# A 71-residue minibinder against the S23 ribosomal protein of Cyanophyceae

The target was the S23 ribosomal protein from Cyanophyceae.

Target sequence: MSQFLTRKQRYIIDQLPIRLGGIAANLARVNSFGKNPKNSKLVASLLRESAWFIEWSAPDTSLEFALELVEIQRQIVRWLADWSRIWNDELEREIVLAKSQNWSESLLIRSGLLEP

Starting binder sequence: MREELFKELFKLFKKYNVDSFFELADFGLIDFVEYFLDNGDDDDITDDDIDKLIDIAVEIFLEVIIEEKKK

The predicted pose of the binder on its target:
Amino acid sequence: MSQFLTRKQRYIIDQLPIRLGGIAANLARVNSFGKNPKNSKLVASLLRESAWFIEWSAPDTSLEFALELVEIQRQIVRWLADWSRIWNDELEREIVLAKSQNWSESLLIRSGLLEP
Amino acid sequence: MREELFKELFKLFKKYNVDSFFELADFGLIDFVEYFLDNGDDDDITDDDIDKLIDIAVEIFLEVIIEEKKK
Repeated sequence: MSQFLTRKQRYIIDQLPIRLGGIAANLARVNSFGKNPKNSKLVASLLRESAWFIEWSAPDTSLEFALELVEIQRQIVRWLADWSRIWNDELEREIVLAKSQNWSESLLIRSGLLEP
Repeated sequence: MREELFKELFKLFKKYNVDSFFELADFGLIDFVEYFLDNGDDDDITDDDIDKLIDIAVEIFLEVIIEEKKK
């Protein structure tokens, strides 16, 4: 694919399982990079990209799965709306990391999207 | 239902003096919330109103998804 495509255009070319894998990868990176408190901006950008990927994939999933994805998106957007407070509170920061890792694992496991 | 959601959204735009110039086409949930927060004249947007804004935007998105699945 050409580097002249928008992020959305590059993302939606992939098949749904690969697109969902991209969300899972970003959420796993939130957990790993977020262990370093200096990575606030990087973690916020990974969360924002995850919310974009959910926006661009949820319509193509089953309704049940889309509702679950939208609930993840809702939480991410709420964190980003209050990001300075969330990141600077150690307990809230740890919740972000733990939930992101759990969402990543859930997306990979529960989605029959990795099975034939 | 969608009309009621847009009415509630417009009330928030008026309350915080958010410019309604933006185009709604292709706005996603995160982009919409960021636009609202960046363009509000009042730094004192309450947590309740942020929650309400997000709830309205999510409901609009879900209605779009449900309509697309009917096709």

Structures and outcomes alike were computed, not measured: each verdict below rests on a predicted interface, not on a laboratory affinity.

## The loop before helix 2 and the two helices that follow

The first mutant carried three neighbouring substitutions in the binder: glycine in place of Phe27 in the loop, and valine in place of Leu29 and leucine in place of Ile30 at the start of helix 2. Against the starting design, it was predicted to win on affinity, and it became the reference. Phe27 had only grazed target Glu55; Gly27 lay lightly against target Trp52, Glu55 and Trp56. Val29 kept its backbone hydrogen bond to Glu55 and its contact with Gln73 but gave up Val77. Leu30 exchanged Leu80 for Arg48 while keeping Ala51, Trp52 and Val77. Nearby, binder Asp26 gained contact with target Lys8 and a backbone hydrogen bond to Trp56. The small glycine may have let the loop sit closer, though the three changes were not separated.

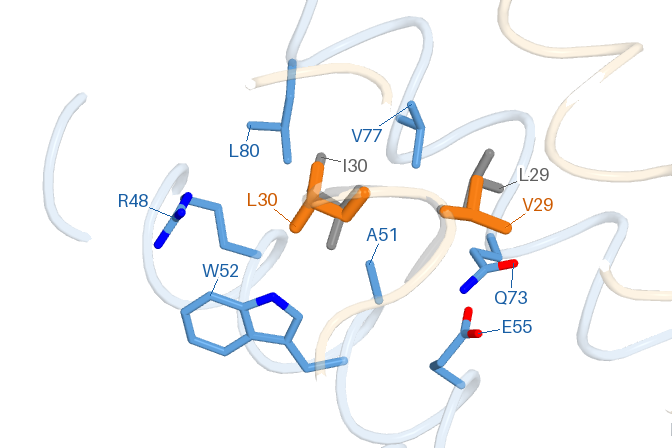
Leucine in place of Ile30 and valine in place of Leu29, with the old side chains in gray, the new ones in orange and target residues Arg48, Ala51, Trp52, Glu55, Gln73, Val77 and Leu80 in blue. The close-ups each come from a single predicted structure, whose polar contacts are dashed; a bond that most other predictions lack is treated as absent in the text.

The next mutant combined valine in place of Asp26 in the loop with leucine in place of Ile54 and arginine in place of Phe61, both on helix 3. Its interface with the target was predicted to be far less stable, and the reference stood. Phe61 had rested against target Glu55, Ala58, Pro59 and Val70. Arg61 formed a salt bridge with Glu55 and a hydrogen bond to its backbone, but lost the other three residues. Val26 lost both Asp26 contacts, while Leu54 touched the same residues as Ile54. A likely reason is that a charged side chain was a poor exchange for an aromatic ring among nonpolar neighbours.

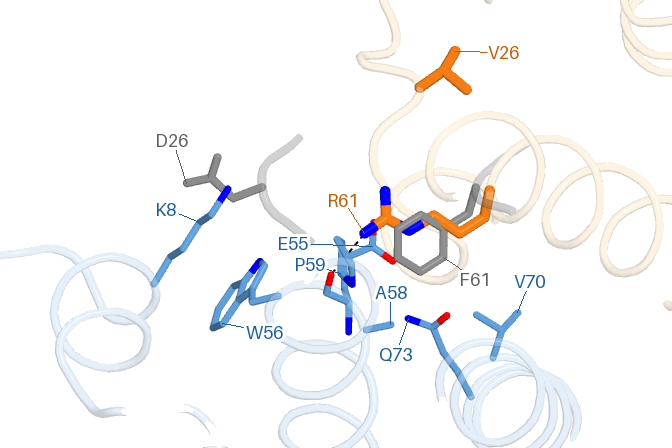
Arginine in place of Phe61 and valine in place of Asp26, with target residues Lys8, Glu55, Trp56, Ala58, Pro59, Val70 and Gln73.

On helix 2, a mutant had tyrosine in place of Leu30 and proline in place of Asp31, with leucine in place of Glu68 near the end of helix 3. Our model estimated that this set strongly diminished binding, so the reference was kept. Tyr30 held all of Leu30's target contacts and added Leu80. Pro31 touched Trp52 and Glu55 but lost the hydrogen bond that Asp31 had made to Trp52. Position 68 brushed Pro59 either way, and the Asp26 contacts disappeared. Proline, which lacks a polar side chain and suits helices poorly, may have contributed; the bulkier Tyr30 cannot be excluded.

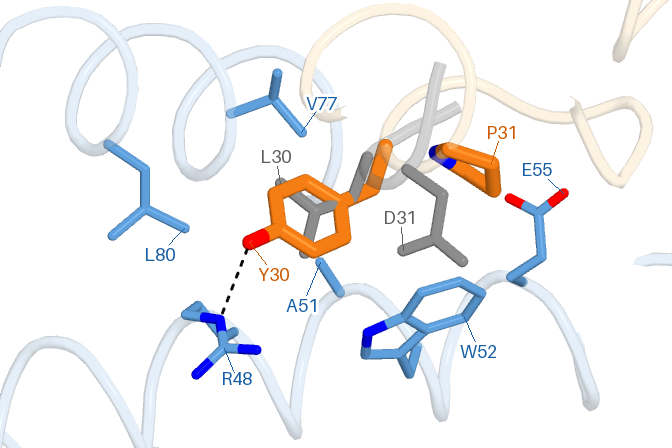
Tyrosine in place of Leu30 and proline in place of Asp31, with target residues Arg48, Ala51, Trp52, Glu55, Val77 and Leu80.

Another mutant had histidine in place of Gly28 in the loop, tryptophan in place of Asp47 on helix 3 and histidine in place of Phe61. Against the reference, it was predicted to lose on affinity by a wide margin and was set aside. His28 gained a hydrogen bond to target Glu55. Trp47 replaced a salt bridge to Arg78 with contacts to Arg78, Ala81 and Asp82. His61 kept Glu55 and hydrogen-bonded to Gln73, but left Ala58, Pro59 and Val70. The Asp26 contacts were lost too. The added polar contacts apparently did not repay the lost nonpolar ones, although no single substitution can be blamed.

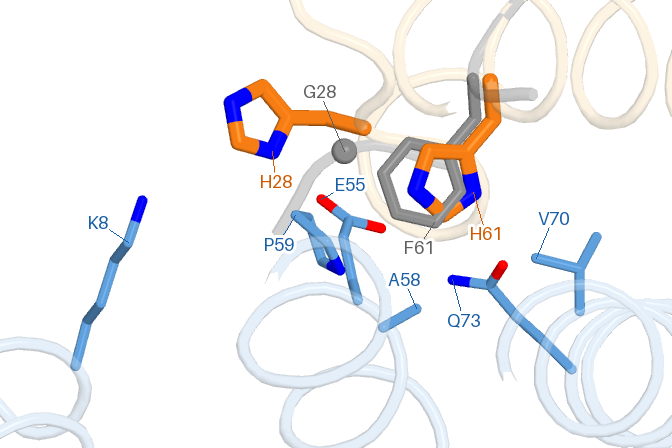
Histidine in place of Phe61 and histidine in place of Gly28, with target residues Lys8, Glu55, Ala58, Pro59, Val70 and Gln73.

## Position 30 and the binder's outlying loops

This mutant had methionine in place of Phe22, isoleucine in place of Leu30 and leucine in place of Ala57. The interface with the target was predicted to be about as stable as before, and the reference did not change. Positions 22 and 57 touched nothing on the target in either version. Ile30 kept Ala51 and Val77, regained Leu80 and released Arg48 and Trp52. Elsewhere, Asp47 lost its salt bridge to Arg78 while Asp55 gained one. Leucine and isoleucine are equally greasy and similar in size, which probably explains why the exchange was tolerated.

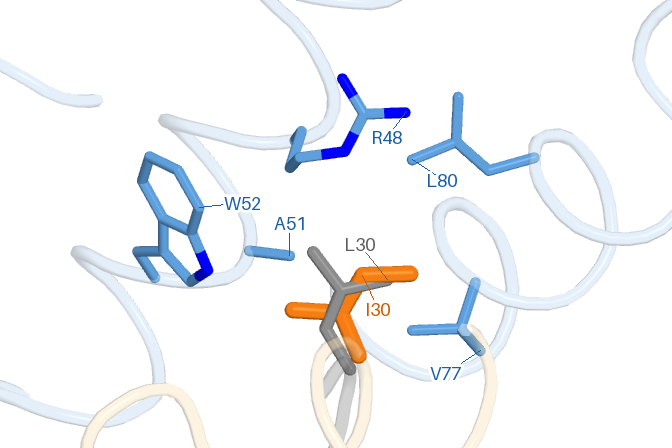
Isoleucine in place of Leu30, with target residues Arg48, Ala51, Trp52, Val77 and Leu80.

Three loop substitutions came next: glycine in place of Ser20, glutamate in place of Phe21 and lysine in place of Gly27. Our model estimated that they left binding about unchanged, and the reference stayed. Positions 20 and 21 had no target contact before or after. Lys27 grazed only Glu55, where Gly27 had also skimmed Trp52 and Trp56. Asp26 lost its contact with Lys8 and its backbone hydrogen bond to Trp56, which suggests that those interactions added little, or that their loss was offset elsewhere.

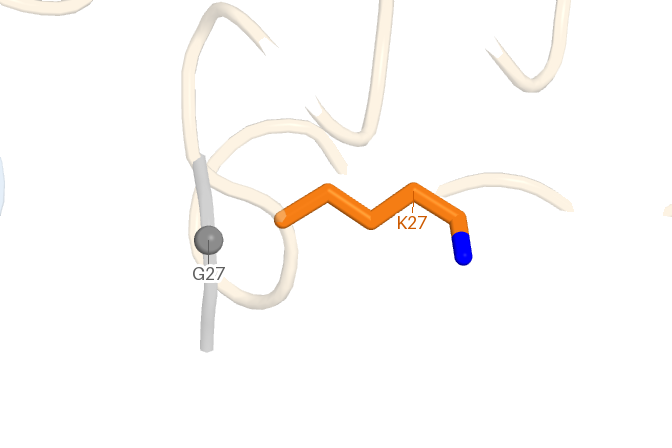
Lysine in place of Gly27, with the old binder laid onto the new pose and no target residue close enough to be drawn.

A further mutant had proline in place of Glu23, valine in place of Gly40 and leucine in place of Ile56. Against the reference, it was predicted to win on affinity, and all three substitutions were carried into a new reference. None of these positions touched the target before or after, so the contacts do not explain the gain. An effect on the binder's own fold is possible, but it remains a guess, and the credit cannot be divided among the three.

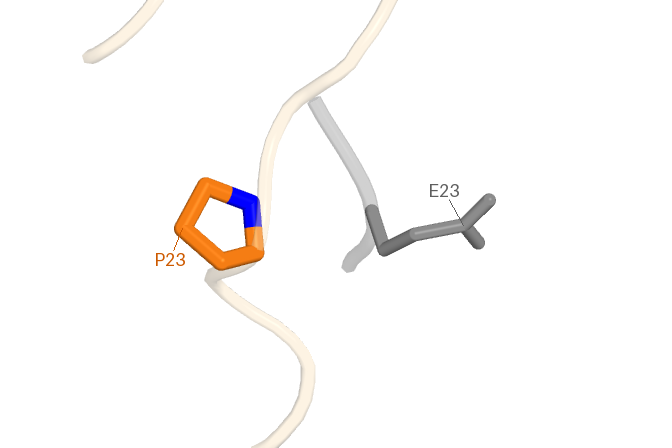
Proline in place of Glu23, with no target residue close enough to be drawn.

## The paired faces of helices 2 and 3

Leucine in place of Gly28, leucine in place of Val33 and phenylalanine in place of Leu62 made up the following mutant. Its interface was predicted to be far less stable, and the reference was retained. Leu28 gained a backbone hydrogen bond to target Glu55, and Leu33 reached Ala81 as well as Val77. Phe62 kept Leu67 but swapped Val70 for Leu63. Leu30 also lost Ala51, and Ile54 lost Arg74. All three new side chains were larger, so crowding is a plausible cause, though not one that can be assigned to a position.

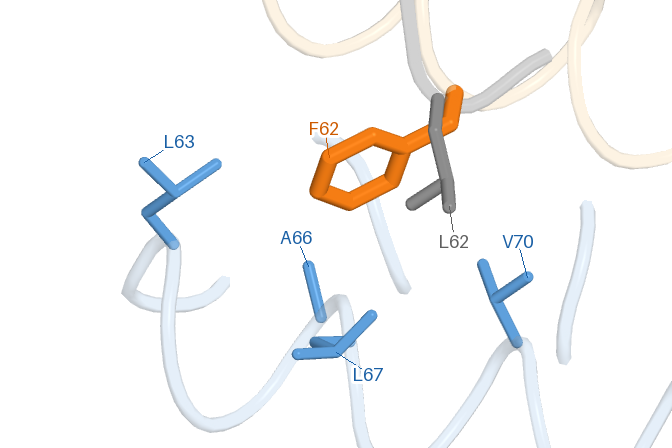
Phenylalanine in place of Leu62, with target residues Leu63, Ala66, Leu67 and Val70.

Another mutant had phenylalanine in place of Leu30, glutamate in place of Asp55 and glutamate in place of Leu62. Our model estimated that these greatly diminished binding, and the reference held. Phe30 kept Leu30's contacts, added Leu80 and gained a backbone hydrogen bond to Glu55. Glu55 of the binder, despite its unchanged charge, lost the salt bridge that Asp55 had made to target Arg74. Glu62 still lay on Leu67 and Val70, but close to the like charge of target Glu71. That repulsion probably hurt, alongside whatever the other two changes cost.

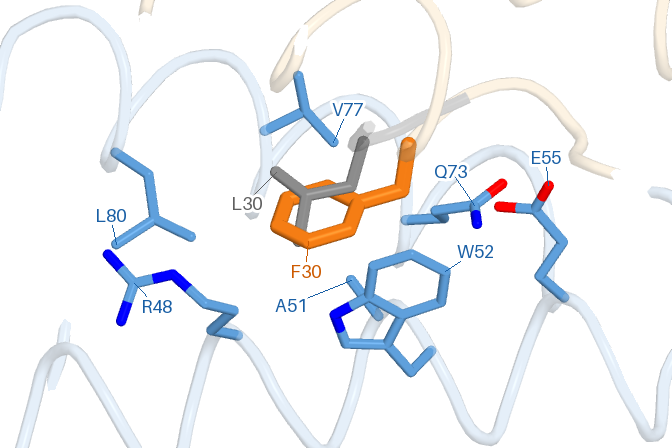
Phenylalanine in place of Leu30, with target residues Arg48, Ala51, Trp52, Glu55, Gln73, Val77 and Leu80.

Next came tyrosine in place of Leu37 on helix 2, with serine in place of Asp51 and valine in place of Phe61 on helix 3. Against the reference, this mutant was predicted to lose on affinity by a large margin and was not adopted. Tyr37 kept Ala81 and added a hydrogen bond to its backbone. Ser51 kept only a hydrogen bond to target Arg78 where Asp51 had a salt bridge. Val61 merely grazed Glu55, losing Ala58, Pro59 and Val70. Valine is nonpolar but much smaller than phenylalanine, so lost contact area is a likely part of the cause.

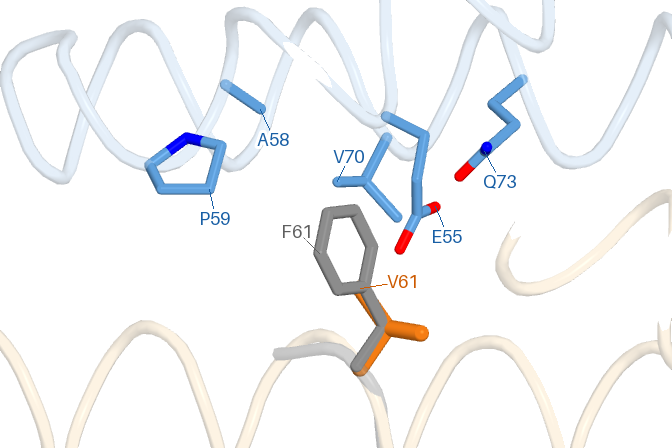
Valine in place of Phe61, with target residues Glu55, Ala58, Pro59, Val70 and Gln73.

Alanine in place of Phe22, glutamate in place of Asp31 and valine in place of Ile54 were then combined. The interface was predicted to be less stable than the reference's, which remained in place. Position 22 still touched nothing. Glu31 preserved the hydrogen bond to target Trp52, and Val54 preserved contact with Arg74, Val77 and Arg78. The Asp26 contacts vanished, but they had also vanished from an earlier mutant that held level. The contacts therefore leave the decline largely unexplained.

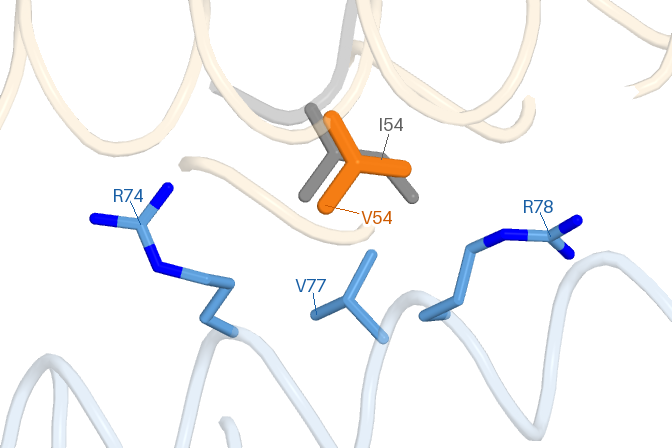
Valine in place of Ile54, with target residues Arg74, Val77 and Arg78.

The following mutant had serine in place of Asp26, asparagine in place of Phe61 and arginine in place of Leu62. Our model estimated that it diminished binding, and the reference was unchanged. Ser26 kept the backbone hydrogen bond to Trp56 but lost Lys8. Asn61 hydrogen-bonded to Gln73 and gave up all four of Phe61's contacts. Arg62 stayed on Leu67 and Val70 and paired with target Glu71, though near the like charge of Arg74. The loss of a large nonpolar surface at position 61 may have outweighed the new polar contacts.

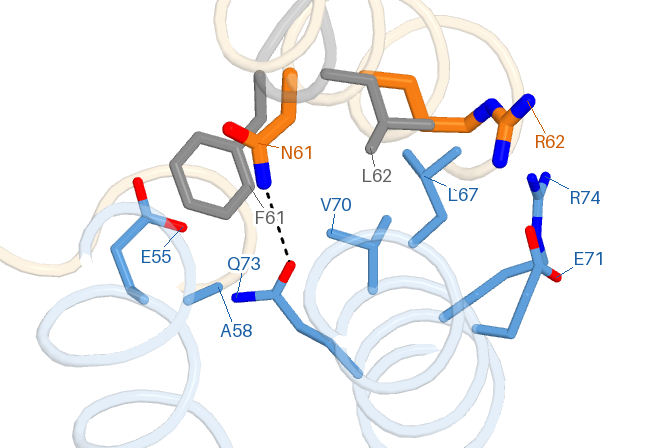
Asparagine in place of Phe61 and arginine in place of Leu62, with target residues Glu55, Ala58, Leu67, Val70, Glu71, Gln73 and Arg74.

Lysine in place of Phe6 on helix 1, isoleucine in place of Leu62 and glutamine in place of Lys71 formed another mutant. Against the reference, it was predicted to tie on affinity, and the reference was kept. Positions 6 and 71 were clear of the target throughout. Ile62 held Leu67 and Val70 just as Leu62 had, presumably because the two side chains match in polarity and nearly in size. Ile54 lost Arg74 and Ile65 lost Ala58, without a visible penalty.

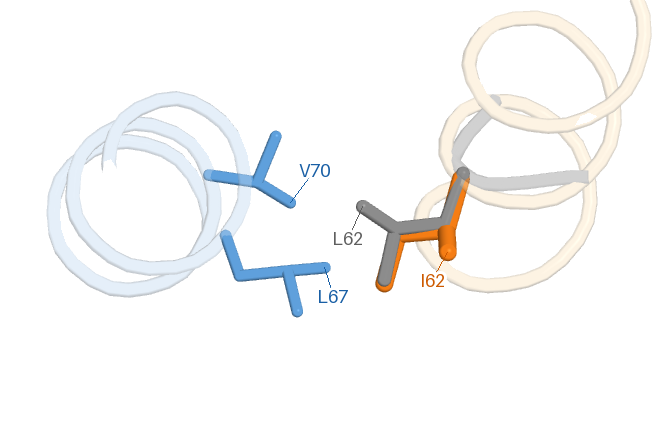
Isoleucine in place of Leu62, with target residues Leu67 and Val70.

## The helix 2 contact row and the far end of helix 3

One mutant put three aromatic residues into the interface: tyrosine in place of Val29, phenylalanine in place of Leu30 and tryptophan in place of Ile54. Its interface was predicted to be far less stable, leaving the reference as it was. The model did not settle on a reliable placement, so the new contacts cannot be compared with the old ones, which had spanned target Arg48 to Arg78. Too much bulk at closely packed positions is a reasonable guess.

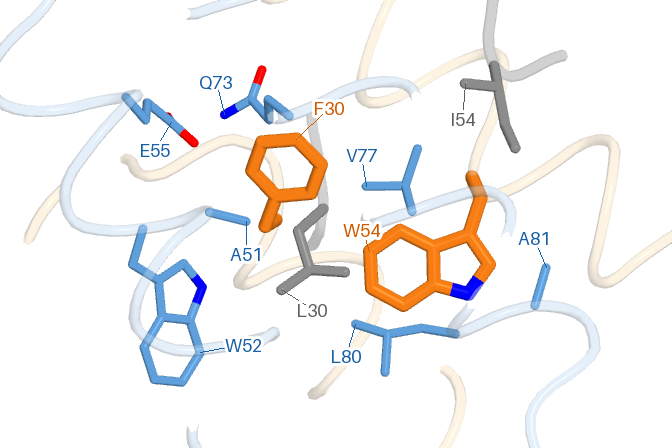
Phenylalanine in place of Leu30 and tryptophan in place of Ile54, with target residues Ala51, Trp52, Glu55, Gln73, Val77, Leu80 and Ala81.

Along helix 3, a mutant had tryptophan in place of Ile50, asparagine in place of Phe61 and glutamine in place of Lys69. Our model estimated that binding was greatly diminished, and the reference stayed. Trp50 settled on Ala81, which Ile50 had only skimmed. Asn61 again traded its nonpolar contacts for a hydrogen bond to Gln73. Gln69 hydrogen-bonded to the backbone of Ala58 and Thr61, where Lys69 had used Pro59 and Thr61. Val29 also lost its backbone hydrogen bond to Glu55. The polar Asn61 was probably one burden among several.

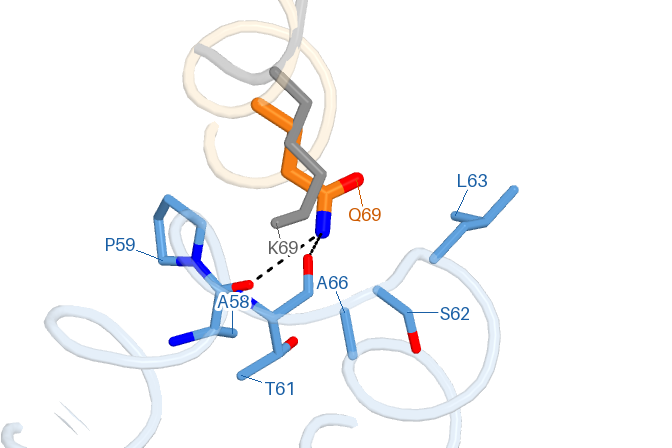
Glutamine in place of Lys69, with the old binder laid onto the new pose and target residues Ala58, Pro59, Thr61, Ser62, Leu63 and Ala66.

Tyrosine in place of Val33, leucine in place of Phe61 and tyrosine in place of Leu62 followed. Against the reference, the mutant was predicted to lose on affinity by a wide margin, and it was dropped. No trustworthy arrangement emerged, so its contacts cannot be read. In the reference, Val33 touched Val77, Phe61 covered Glu55, Ala58, Pro59 and Val70, and Leu62 met Leu67 and Val70. Two bulky, partly polar tyrosines may have disturbed that nonpolar packing.

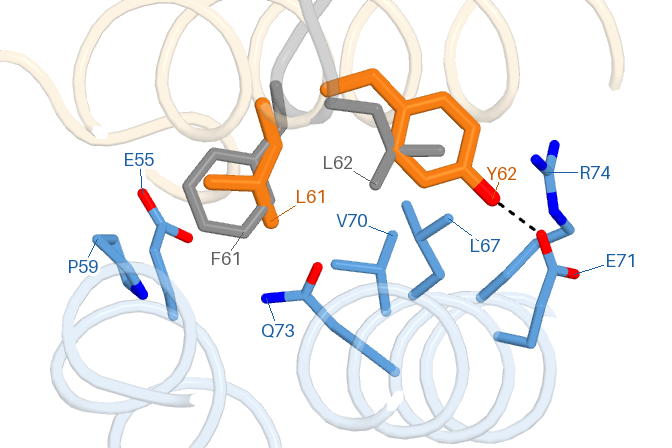
Leucine in place of Phe61 and tyrosine in place of Leu62, with target residues Glu55, Pro59, Leu67, Val70, Glu71, Gln73 and Arg74.

Another mutant had serine in place of Asp31, valine in place of Ile65 and phenylalanine in place of Lys69. The interface was predicted to be far less stable, and the reference was kept. Ser31 only skimmed target Trp52 and lost Asp31's hydrogen bond. Val65 kept Pro59 but released Ala58 and Ala66. Phe69 spread over Pro59, Thr61, Ser62 and Leu63, yet lost Lys69's hydrogen bonds to the backbone of Pro59 and Thr61. Phenylalanine cannot make such side-chain hydrogen bonds, a probable but not isolated part of the loss.

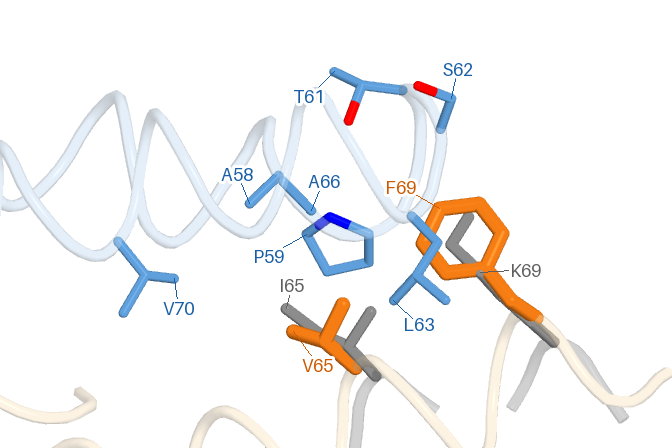
Phenylalanine in place of Lys69 and valine in place of Ile65, with target residues Ala58, Pro59, Thr61, Ser62, Leu63, Ala66 and Val70.

Serine in place of Gly28, phenylalanine in place of Val33 and alanine in place of Ile54 came together in the next mutant. Our model estimated a large drop in binding, and the reference remained. Ser28 gained a hydrogen bond to Glu55, and Phe33 still met Val77. Ala54 scarcely reached Arg74 and Val77 and no longer touched Arg78. Alanine is probably too short to fill the space that Ile54 occupied, although the other changes may have added to the damage.

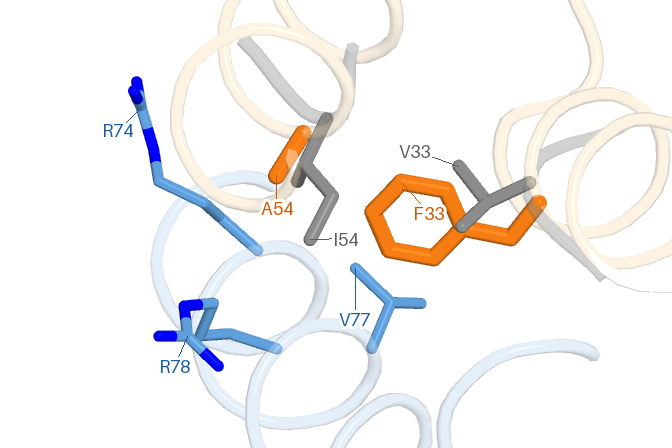
Alanine in place of Ile54 and phenylalanine in place of Val33, with target residues Arg74, Val77 and Arg78.

A mutant with aspartate in place of Val29, glutamine in place of Asp51 and tyrosine in place of Phe61 came after that. Against the reference, it was predicted to lose on affinity by a wide margin and was rejected. The model again gave no dependable placement. In the reference, Val29 touched Gln73, Asp51 formed a salt bridge with Arg78, and Phe61 sat in its nonpolar surroundings. Removing the negative charge at position 51 would be expected to cost that salt bridge, but the separate effects remain unknown.

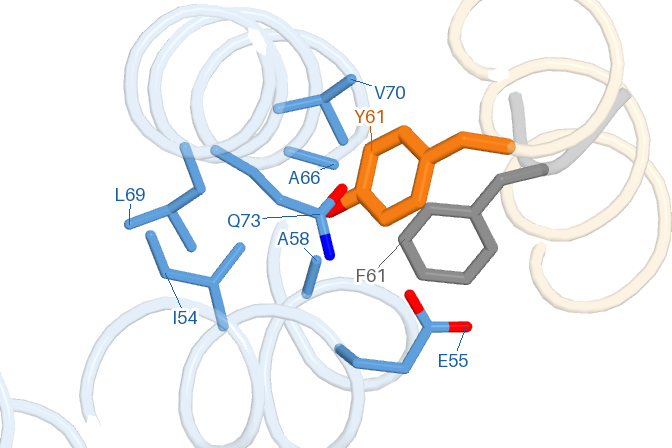
Tyrosine in place of Phe61, laid onto the earlier design's pose, with target residues Ile54, Glu55, Ala58, Ala66, Leu69, Val70 and Gln73.

## The complete interface

The best design was the reference carrying Pro23, Gly27, Val29, Leu30, Val40 and Leu56. It was predicted to bind far better than the starting design.

Final binder sequence: MREELFKELFKLFKKYNVDSFFPLADGGVLDFVEYFLDNVDDDDITDDDIDKLIDLAVEIFLEVIIEEKKK

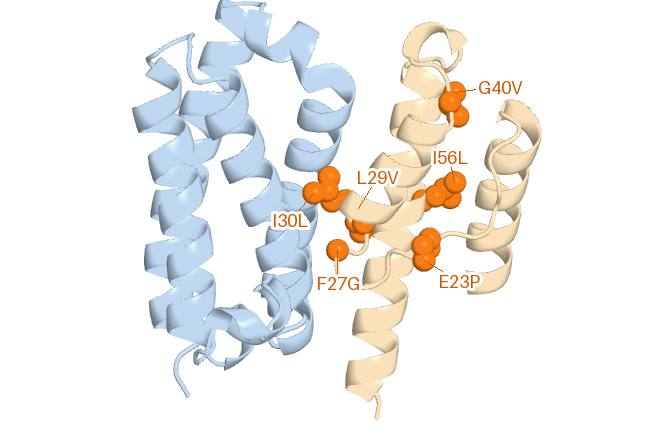
The whole final complex, with the target in pale blue, the binder in pale orange and the side chains that differ from the start as orange spheres.

## What this target wants from a binder

The predictions favored a nonpolar core flanked by charged and hydrogen-bonding residues. Phenylalanine at position 61 was the clearest preference: arginine, histidine, valine, asparagine, leucine and tyrosine all appeared in weaker mutants, though always with other changes. It covers target Glu55, Ala58, Pro59 and Val70. Beside it, position 62 suited leucine or isoleucine against Leu67 and Val70; mutants with aromatic or charged residues there fared worse.

On helix 2, position 30 accepted leucine or isoleucine, whereas every mutant with an aromatic residue there was much weaker. Valine was the best residue seen at positions 29 and 33, and isoleucine at 54, where smaller, larger and similarly sized replacements all came in losing sets. The evidence at each is shared with neighbouring edits.

Around that core, the predictions favored aspartate at position 31 for Trp52, at 51 for Arg78 and at 55 for Arg74, with lysine at 69 reaching the backbone of Pro59 and Thr61. Asp26 and Asp47 looked less critical, since mutants that lost their contacts sometimes held level. Glycine at 28 is the cautious choice, because its replacements all came in much weaker mutants, even when they gained a hydrogen bond.

Overall, the modelled results advise against trading nonpolar contact for isolated polar contacts, and against adding bulk to the packed helices. They also leave room for change away from the target: substitutions at positions 23, 40 and 56 together brought a predicted gain without touching it.